Engineer: The target is a CdiI immunity protein domain-containing protein from Curtobacterium: MTLGHQAELREYPLVRNLLGAIFNQDWREDHDCVEEVYEDLLDGEPRHARLARAEQIEAFVANRSEDEVDDVFRASGTGLRPRSDLGVSSREWLLAVVQRLRAQP

The starting nanobody is: QVQLVESGGGLVQPGGSLRLSCAASGISIRYATAGWYRQAPGKQRELVARSILGYLINYADSVKGRFTISRDNDKSTVYLQMNSLKPEDTAVYYCNILYQVGRSGTLEESWGQGTQVTVSS

Co-folded model of the target and the binder:
């Protein structure tokens, strides 16, 4: 269900920012691949901000099924489609972002 | 053009170990999703292990704790260390890599030729 999932993102502002702003509908106009987005918009944040985002992503996915995460992606208005763009599920992509956020010094 | 070459298969006794290699040419694997699949006679190909986007690792339940996927990005090579092998691990093992082609990025998939692993007493 799509509309209730938009309300759920209000409780996860750093996930909403990742999906709706960082990877907005037109993200490919400025970046060729997800790696460029990470380098430009995520890697340079202070460590505490990166860890806070990682924690929100983990909390967001912790009790949600793959279908529920997919529904939230659709409701977020993100231009990133993990299956067609990257060959992975939305959940797998989010958890890969968590690992990147934590790996930076 | 992308080419994948698997090696390291063979005949081994139950409880033994093998290390499979998948050498990729024509692409960087640093942030690619790479994996190992297997197909036993009369069965469908199934996932064994995936290295997802260079950051996450996922294993089939049947191999957790026994198999380890790894990669050497400088050599463009993906590995599967297979320990505590069982007869039910007997299969042809295939390497798989998902990668983007060009700046606008069509997602492409490449498979190796397969390497036979036989676990028999």
């Amino acid at each position: 269900m799509t509309l209730g999932h938009q309300a759920e993102l209000r409780e996860y502002p750093l996930v909403r920012n990742l999906l709706g702003a960082i990877f907005n509908q037109d993200w490919r106009e400025d970046h060729d691949c997800v790696e460029e987005v990470y380098e430009d918009l995520l890697d340079g944040e202070p460590r505490h901000a990166r860890l806070a985002r990682a924690e929100q992503i983990e909390a967001f996915v912790a009790n949600r099924s793959e279908d529920e995460v997919d529904d939230v992606f659709r409701a977020s208005g993100t231009g990133l489609r993990p299956r067609s763009d990257l060959g992975v599920s939305s959940r797998e992509w989010l958890l890969a972002v968590v690992q990147r956020l934590r790996a930076q010094p | 053009q992308v080419q994948l070459v698997e090696s390291g298969g063979g005949l081994v006794q139950p409880g033994g170990s093998l290390r499979l290699s998948c050498a990729a040419s024509g692409i960087s694997i640093r942030y690619a999703t790479a994996g190992w699949y297997r197909q036993a006679p009369g069965k469908q190909r199934e996932l064994v292990a995936r290295s997802i986007l260079g950051y996450l690792i996922n294993y089939a339940d049947s191999v957790k704790g026994r198999f380890t996927i790894s990669r050497d990005n400088d050599k463009s090579t993906v590995y599967l260390q297979m320990n505590s092998l069982k007869p039910e691990d007997t299969a042809v093992y295939y390497c798989n890599i998902l990668y983007q082609v060009g700046r606008s990025g069509t997602l492409e998939e490449s498979w190796g030729q397969g390497t036979q692993v036989t676990v028999s007493s």

Where is the site?

Analyst: It is mostly helical, covering target Val34, Glu35, Tyr38 and much of Arg83 to Arg100, including a loop at Gly87 and Val88. Numbering runs sequentially along each chain. All structures and binding effects here are computed, not measured. The starting nanobody has no reliable pose.

Engineer: What does the first round, L107E in CDR3, do?

Analyst: It underperforms the start in silico. Neither version docks convincingly, so contacts cannot say why.

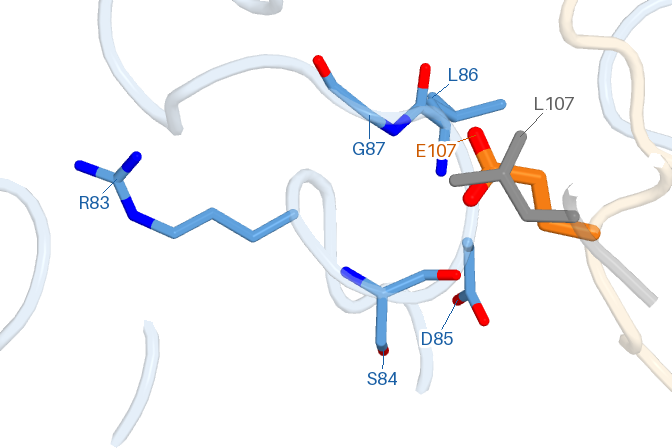
L107E near target Arg83 to Gly87, with the old side chain gray, the new one orange and target residues blue. Throughout, dashed lines are the polar contacts of just the one model drawn; some don't hold up in repeat predictions, and the text doesn't count them.

Engineer: And Y55G, in CDR2?

Analyst: It comes out behind in the prediction, again with no dependable pose to interpret. The start stays.

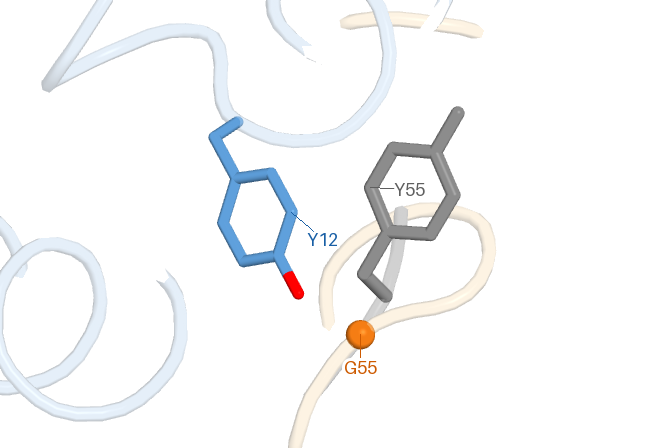
Y55G near target Tyr12, with the old binder overlaid on the new pose.

Engineer: What about N58L/L98I/V101L?

Analyst: The modelled interaction gets stronger, making this the best design so far. A pose emerges, with binder Leu58 grazing target Glu92 and binder Ile98 brushing target Leu86 and Gly87. Binder Leu101 makes no lasting contact. No single mutation can take the credit.

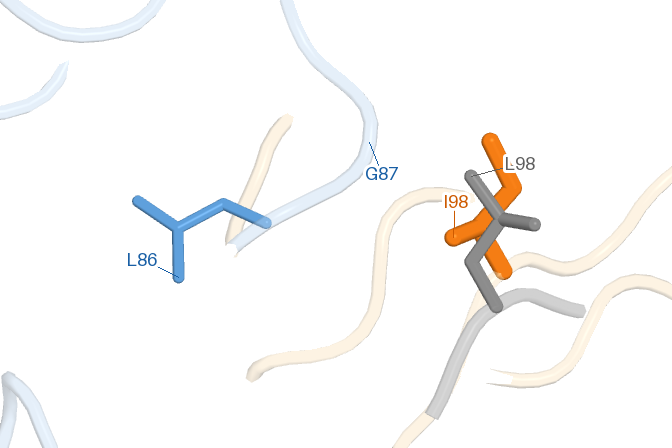
L98I beside target Leu86 and Gly87.

Engineer: Building on that, L53Y?

Analyst: It is predicted to be very damaging. Binder Leu53 in CDR2 nestles against target Leu86, Val88, Trp93 and Ala96, and with tyrosine the pose becomes uncertain. That hydrophobic patch may not accommodate a larger ring with a polar tip.

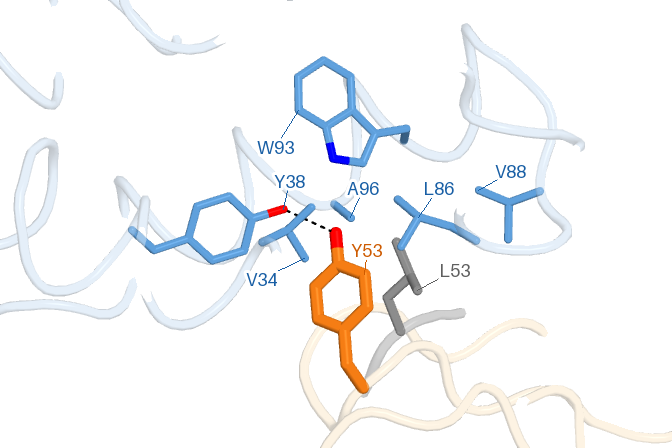
L53Y with target Leu86, Val88, Trp93 and Ala96.

Engineer: How does its neighbour fare with I52G?

Analyst: It is far less likely to bind, by the model. Binder Ile52 rests on target Val88 and Glu92. Glycine removes that side chain and may loosen the loop, and no clear pose survives.

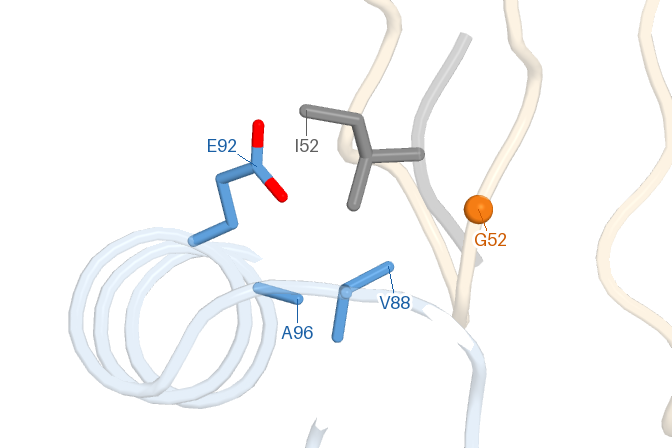
I52G with target Val88, Glu92 and Ala96.

Engineer: What does Y55G do in this background?

Analyst: Here it outperforms the best design so far in silico and is kept. Binder Tyr55 lies against target Gln99 and Arg100, hydrogen-bonding to the latter, whereas glycine only skims Glu35 and Arg100.

The pose shifts, however. Binder Thr33 gains a hydrogen bond to the target Leu86 backbone, binder Arg50 meets target Val88, and binder Leu56 reaches target Tyr38. Binder Tyr31 leaves target Glu35, binder Ile52 leaves target Glu92, and Arg50 loses its bond to the target Gly87 backbone. Shedding the ring plausibly allows better seating, a benefit that depends on the surrounding sequence.

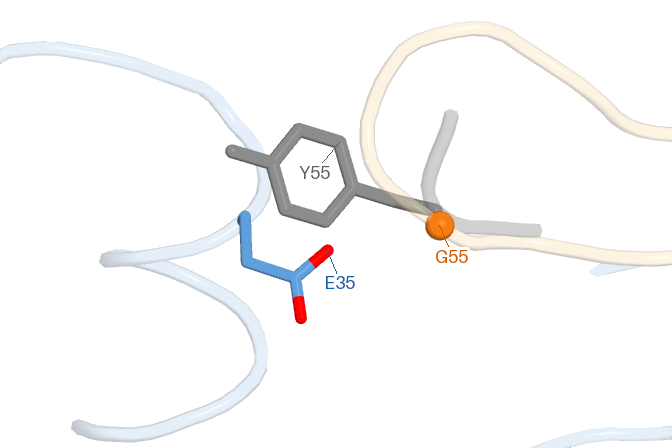
Y55G near target Glu35, with the old binder overlaid on the new pose.

Engineer: Next, Y31E in CDR1?

Analyst: It falls far behind in the prediction, and the docking becomes unreliable. Binder Tyr31 has no persistent target contact by now, so the contacts don't explain this.

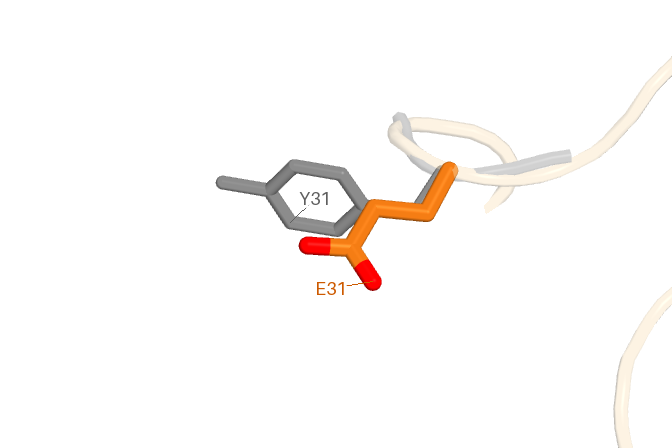
Y31E overlaid on the earlier pose, with no target residue close enough to draw.

Engineer: And I52V?

Analyst: The modelled interaction gets much weaker. Binder Ile52 now sits against target Leu86 and Val88, while the valine variant has no settled pose. Being one carbon shorter may leave that space underfilled.

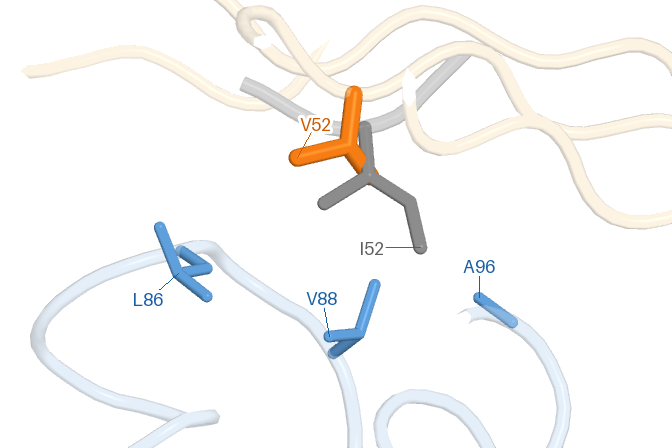
I52V overlaid on the earlier pose, with target Leu86, Val88 and Ala96.

Engineer: What happens with R50V/L58Y/Y59S?

Analyst: The set badly underperforms in silico. Beforehand, binder Arg50 touches target Val88 and forms a salt bridge with Glu92. Binder Leu58 lies along target Glu92, Leu95, Ala96 and Gln99, and the backbone of binder Tyr59 hydrogen-bonds to Gln99. Afterwards the pose is uncertain. Tyrosine might crowd the helix at position 58, but the mutations cannot be separated.

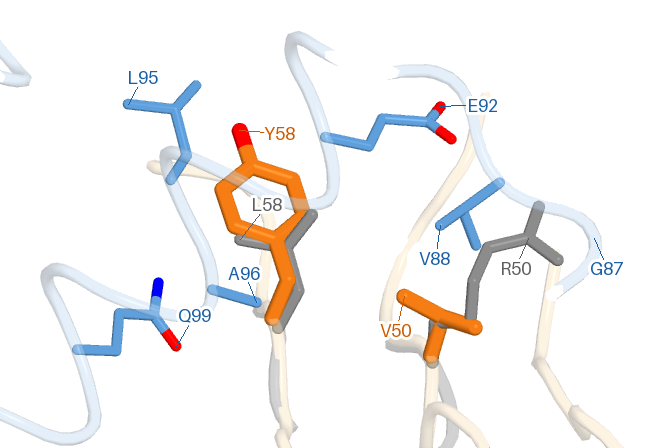
L58Y and R50V with target Val88, Glu92, Leu95, Ala96 and Gln99.

Engineer: And G54N/G55A/L107F?

Analyst: That is much less likely to bind, by the model, and has no trustworthy pose. The two binder glycines lightly touch the target around Glu35, and binder Leu107 leans on target Ser84. Side chains could strain the glycine pair, or phenylalanine could fit poorly.

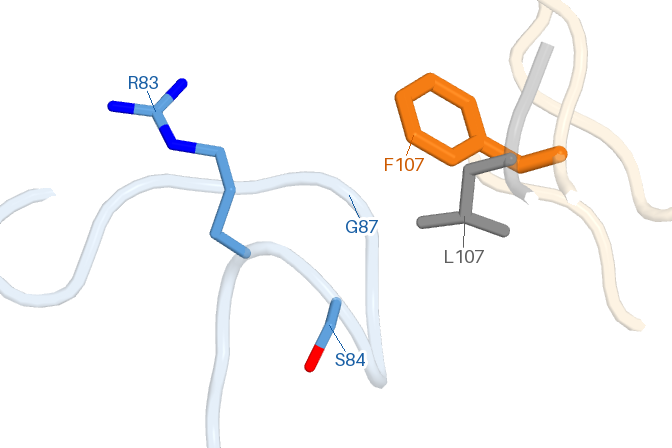
L107F overlaid on the earlier pose, with target Arg83, Ser84 and Gly87.

Engineer: What about G54P alone?

Analyst: It is predicted to be severely damaging. Binder Gly54 only grazes target Val34, Glu35 and Tyr38, yet proline leaves the docking unresolved. The loop may need backbone angles or clearance that proline cannot offer.

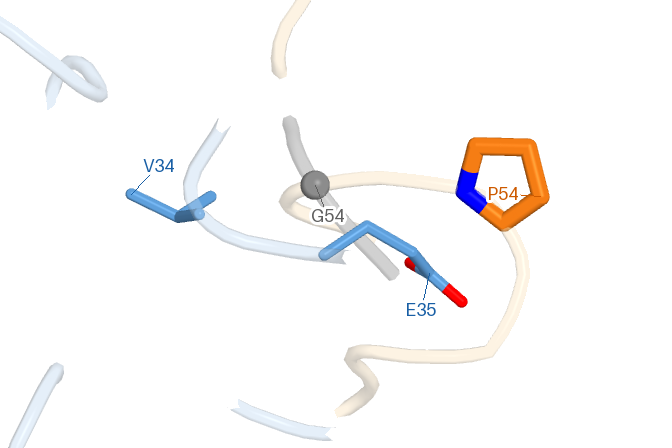
G54P overlaid on the earlier pose, with target Val34 and Glu35.

Engineer: How does R50S do?

Analyst: It comes out ahead in the prediction and becomes the best design so far. Binder Arg50's salt bridge to target Glu92 goes, and serine only just reaches target Val88. The contacts don't explain the gain, though burying a long charged side chain may cost more than the bridge returns.

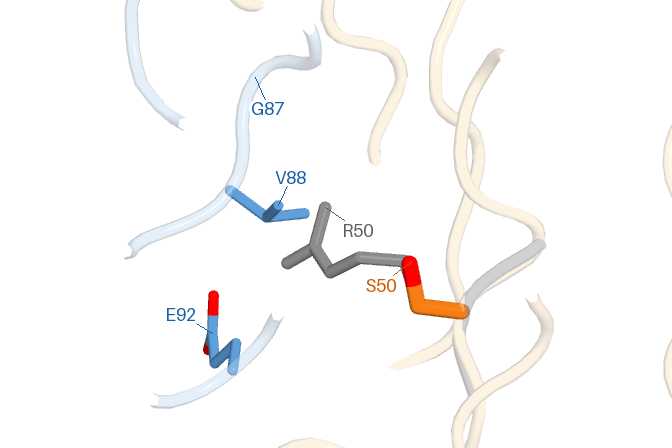
R50S with target Gly87, Val88 and Glu92.

Engineer: From there, I57V/Y59F/L107N?

Analyst: The combination is predicted to be advantageous and is carried forward. Binder Val57 brushes target Ala96 and Gln99 as isoleucine does, and binder Phe59 keeps the backbone bond to Gln99. Binder Asn107 trades leucine's contact with target Ser84 for a hydrogen bond to the Arg83 backbone.

Elsewhere, binder Leu101 settles onto target Asp85 and Leu86, and binder Gly102 bonds backbone to backbone with Ser84. Binder Leu53 eases off target Leu86, and binder Leu58 off Gln99. Better CDR3 anchoring may account for the gain, though no mutation is isolated.

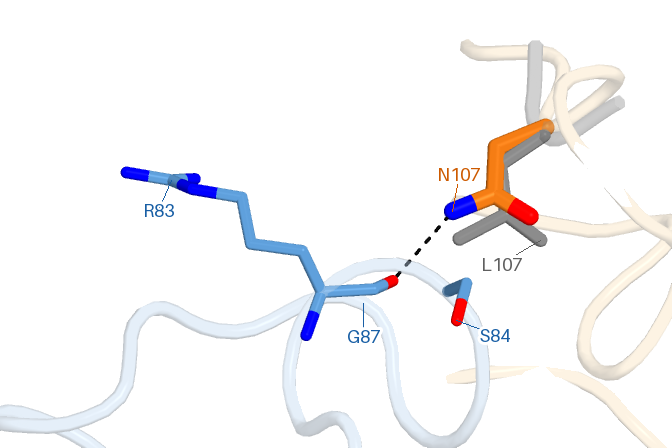
L107N with target Arg83, Ser84 and Gly87.

Engineer: Then G55A/L56I/L101Y?

Analyst: The modelled interaction weakens sharply. Binder Gly55 skims target Arg100, binder Leu56 fits among target Tyr38, Trp93, Ala96, Val97 and Arg100, and binder Leu101 covers target Asp85 and Leu86. The variant has no firm pose. Altered branching at 56 or added bulk at 55 or 101 could each be responsible.

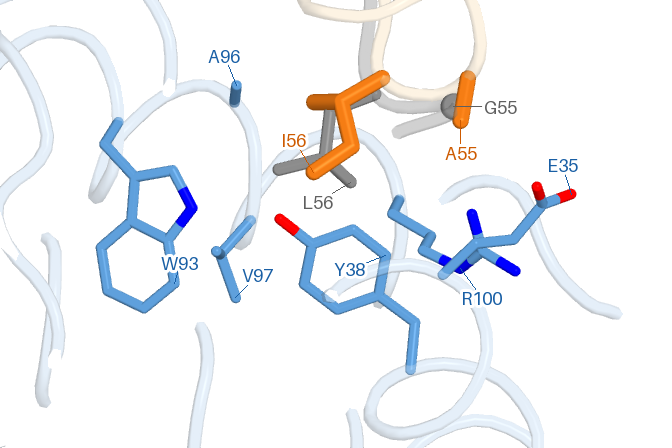
L56I and G55A overlaid on the earlier pose, with target Tyr38, Trp93, Ala96, Val97 and Arg100.

Engineer: What does I52L give?

Analyst: It underperforms heavily in silico. Binder Ile52 contacts target Val88, and leucine, despite its equal size, yields no convincing pose. Taken with glycine and valine, this suggests both length and branching matter.

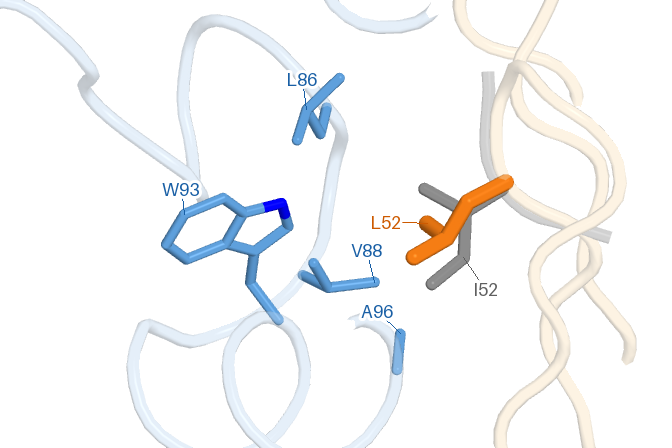
I52L with target Leu86, Val88, Trp93 and Ala96.

Engineer: And L53Y/G55H/F59P?

Analyst: It comes out far behind in the prediction, with no reliable docking. Binder Leu53 lightly touches target Val34, Asp85 and Leu86, and binder Gly55 is near target Arg100. Proline lacks the backbone NH that binder Phe59 may donate to target Gln99. L53Y also fares badly alone in an earlier background, but blame here is unresolved.

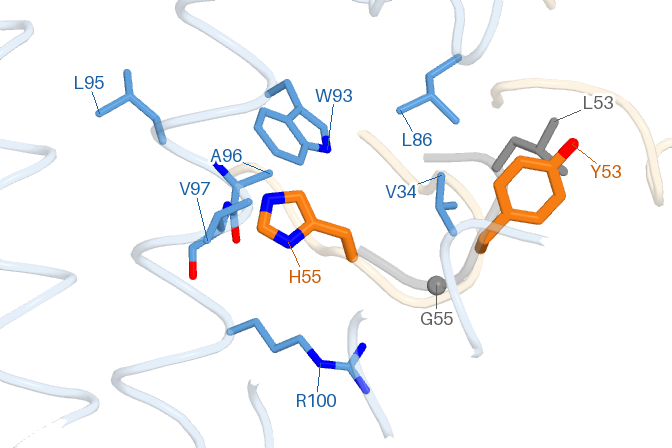
L53Y and G55H overlaid on the earlier pose, with target Val34, Leu86, Trp93 and Arg100.

Engineer: Which design is best overall?

Analyst: The one carrying R50S/Y55G/I57V/N58L/Y59F/L98I/V101L/L107N. It far outperforms the start in silico, with a confidently predicted interface: QVQLVESGGGLVQPGGSLRLSCAASGISIRYATAGWYRQAPGKQRELVASSILGGLVLFADSVKGRFTISRDNDKSTVYLQMNSLKPEDTAVYYCNIIYQLGRSGTNEESWGQGTQVTVSS

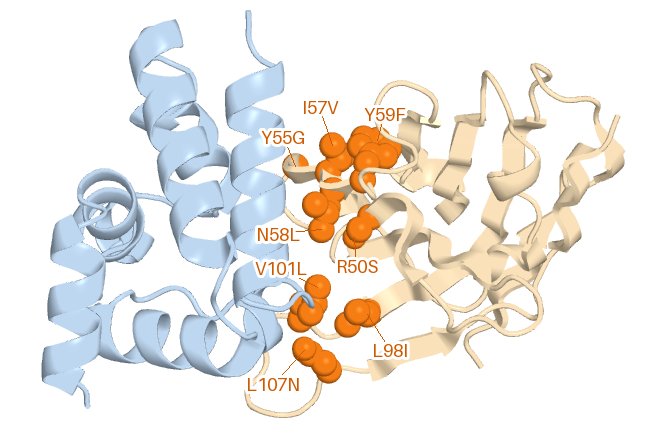
The final complex, with the target pale blue, the binder pale orange and side chains that differ from the start as orange spheres.

Engineer: So what does this target want from a binder?

Analyst: The predictions favor aliphatic CDR2 side chains on its hydrophobic surface: Ile52 on target Val88, Leu56 in the patch around Tyr38 and Trp93, and Leu58 along Glu92, Leu95 and Ala96. Target Gln99 takes a hydrogen bond from the binder Phe59 backbone and contact from framework Lys64.

They also favor hydrogen bonds to the target's backbone, from binder Thr33 to Leu86, Gly102 to Ser84 and Asn107 to Arg83, with binder Ile98 and Leu101 covering target Asp85 to Gly87. In this pose, small residues suit binder positions 50 and 55, serine and glycine respectively.

The models argue against replacing binder Ile52, even conservatively, and against tyrosine at 53, proline at 54 or glutamate at 31. Warnings drawn from combined mutations, such as rings at 58 or 101, are less certain.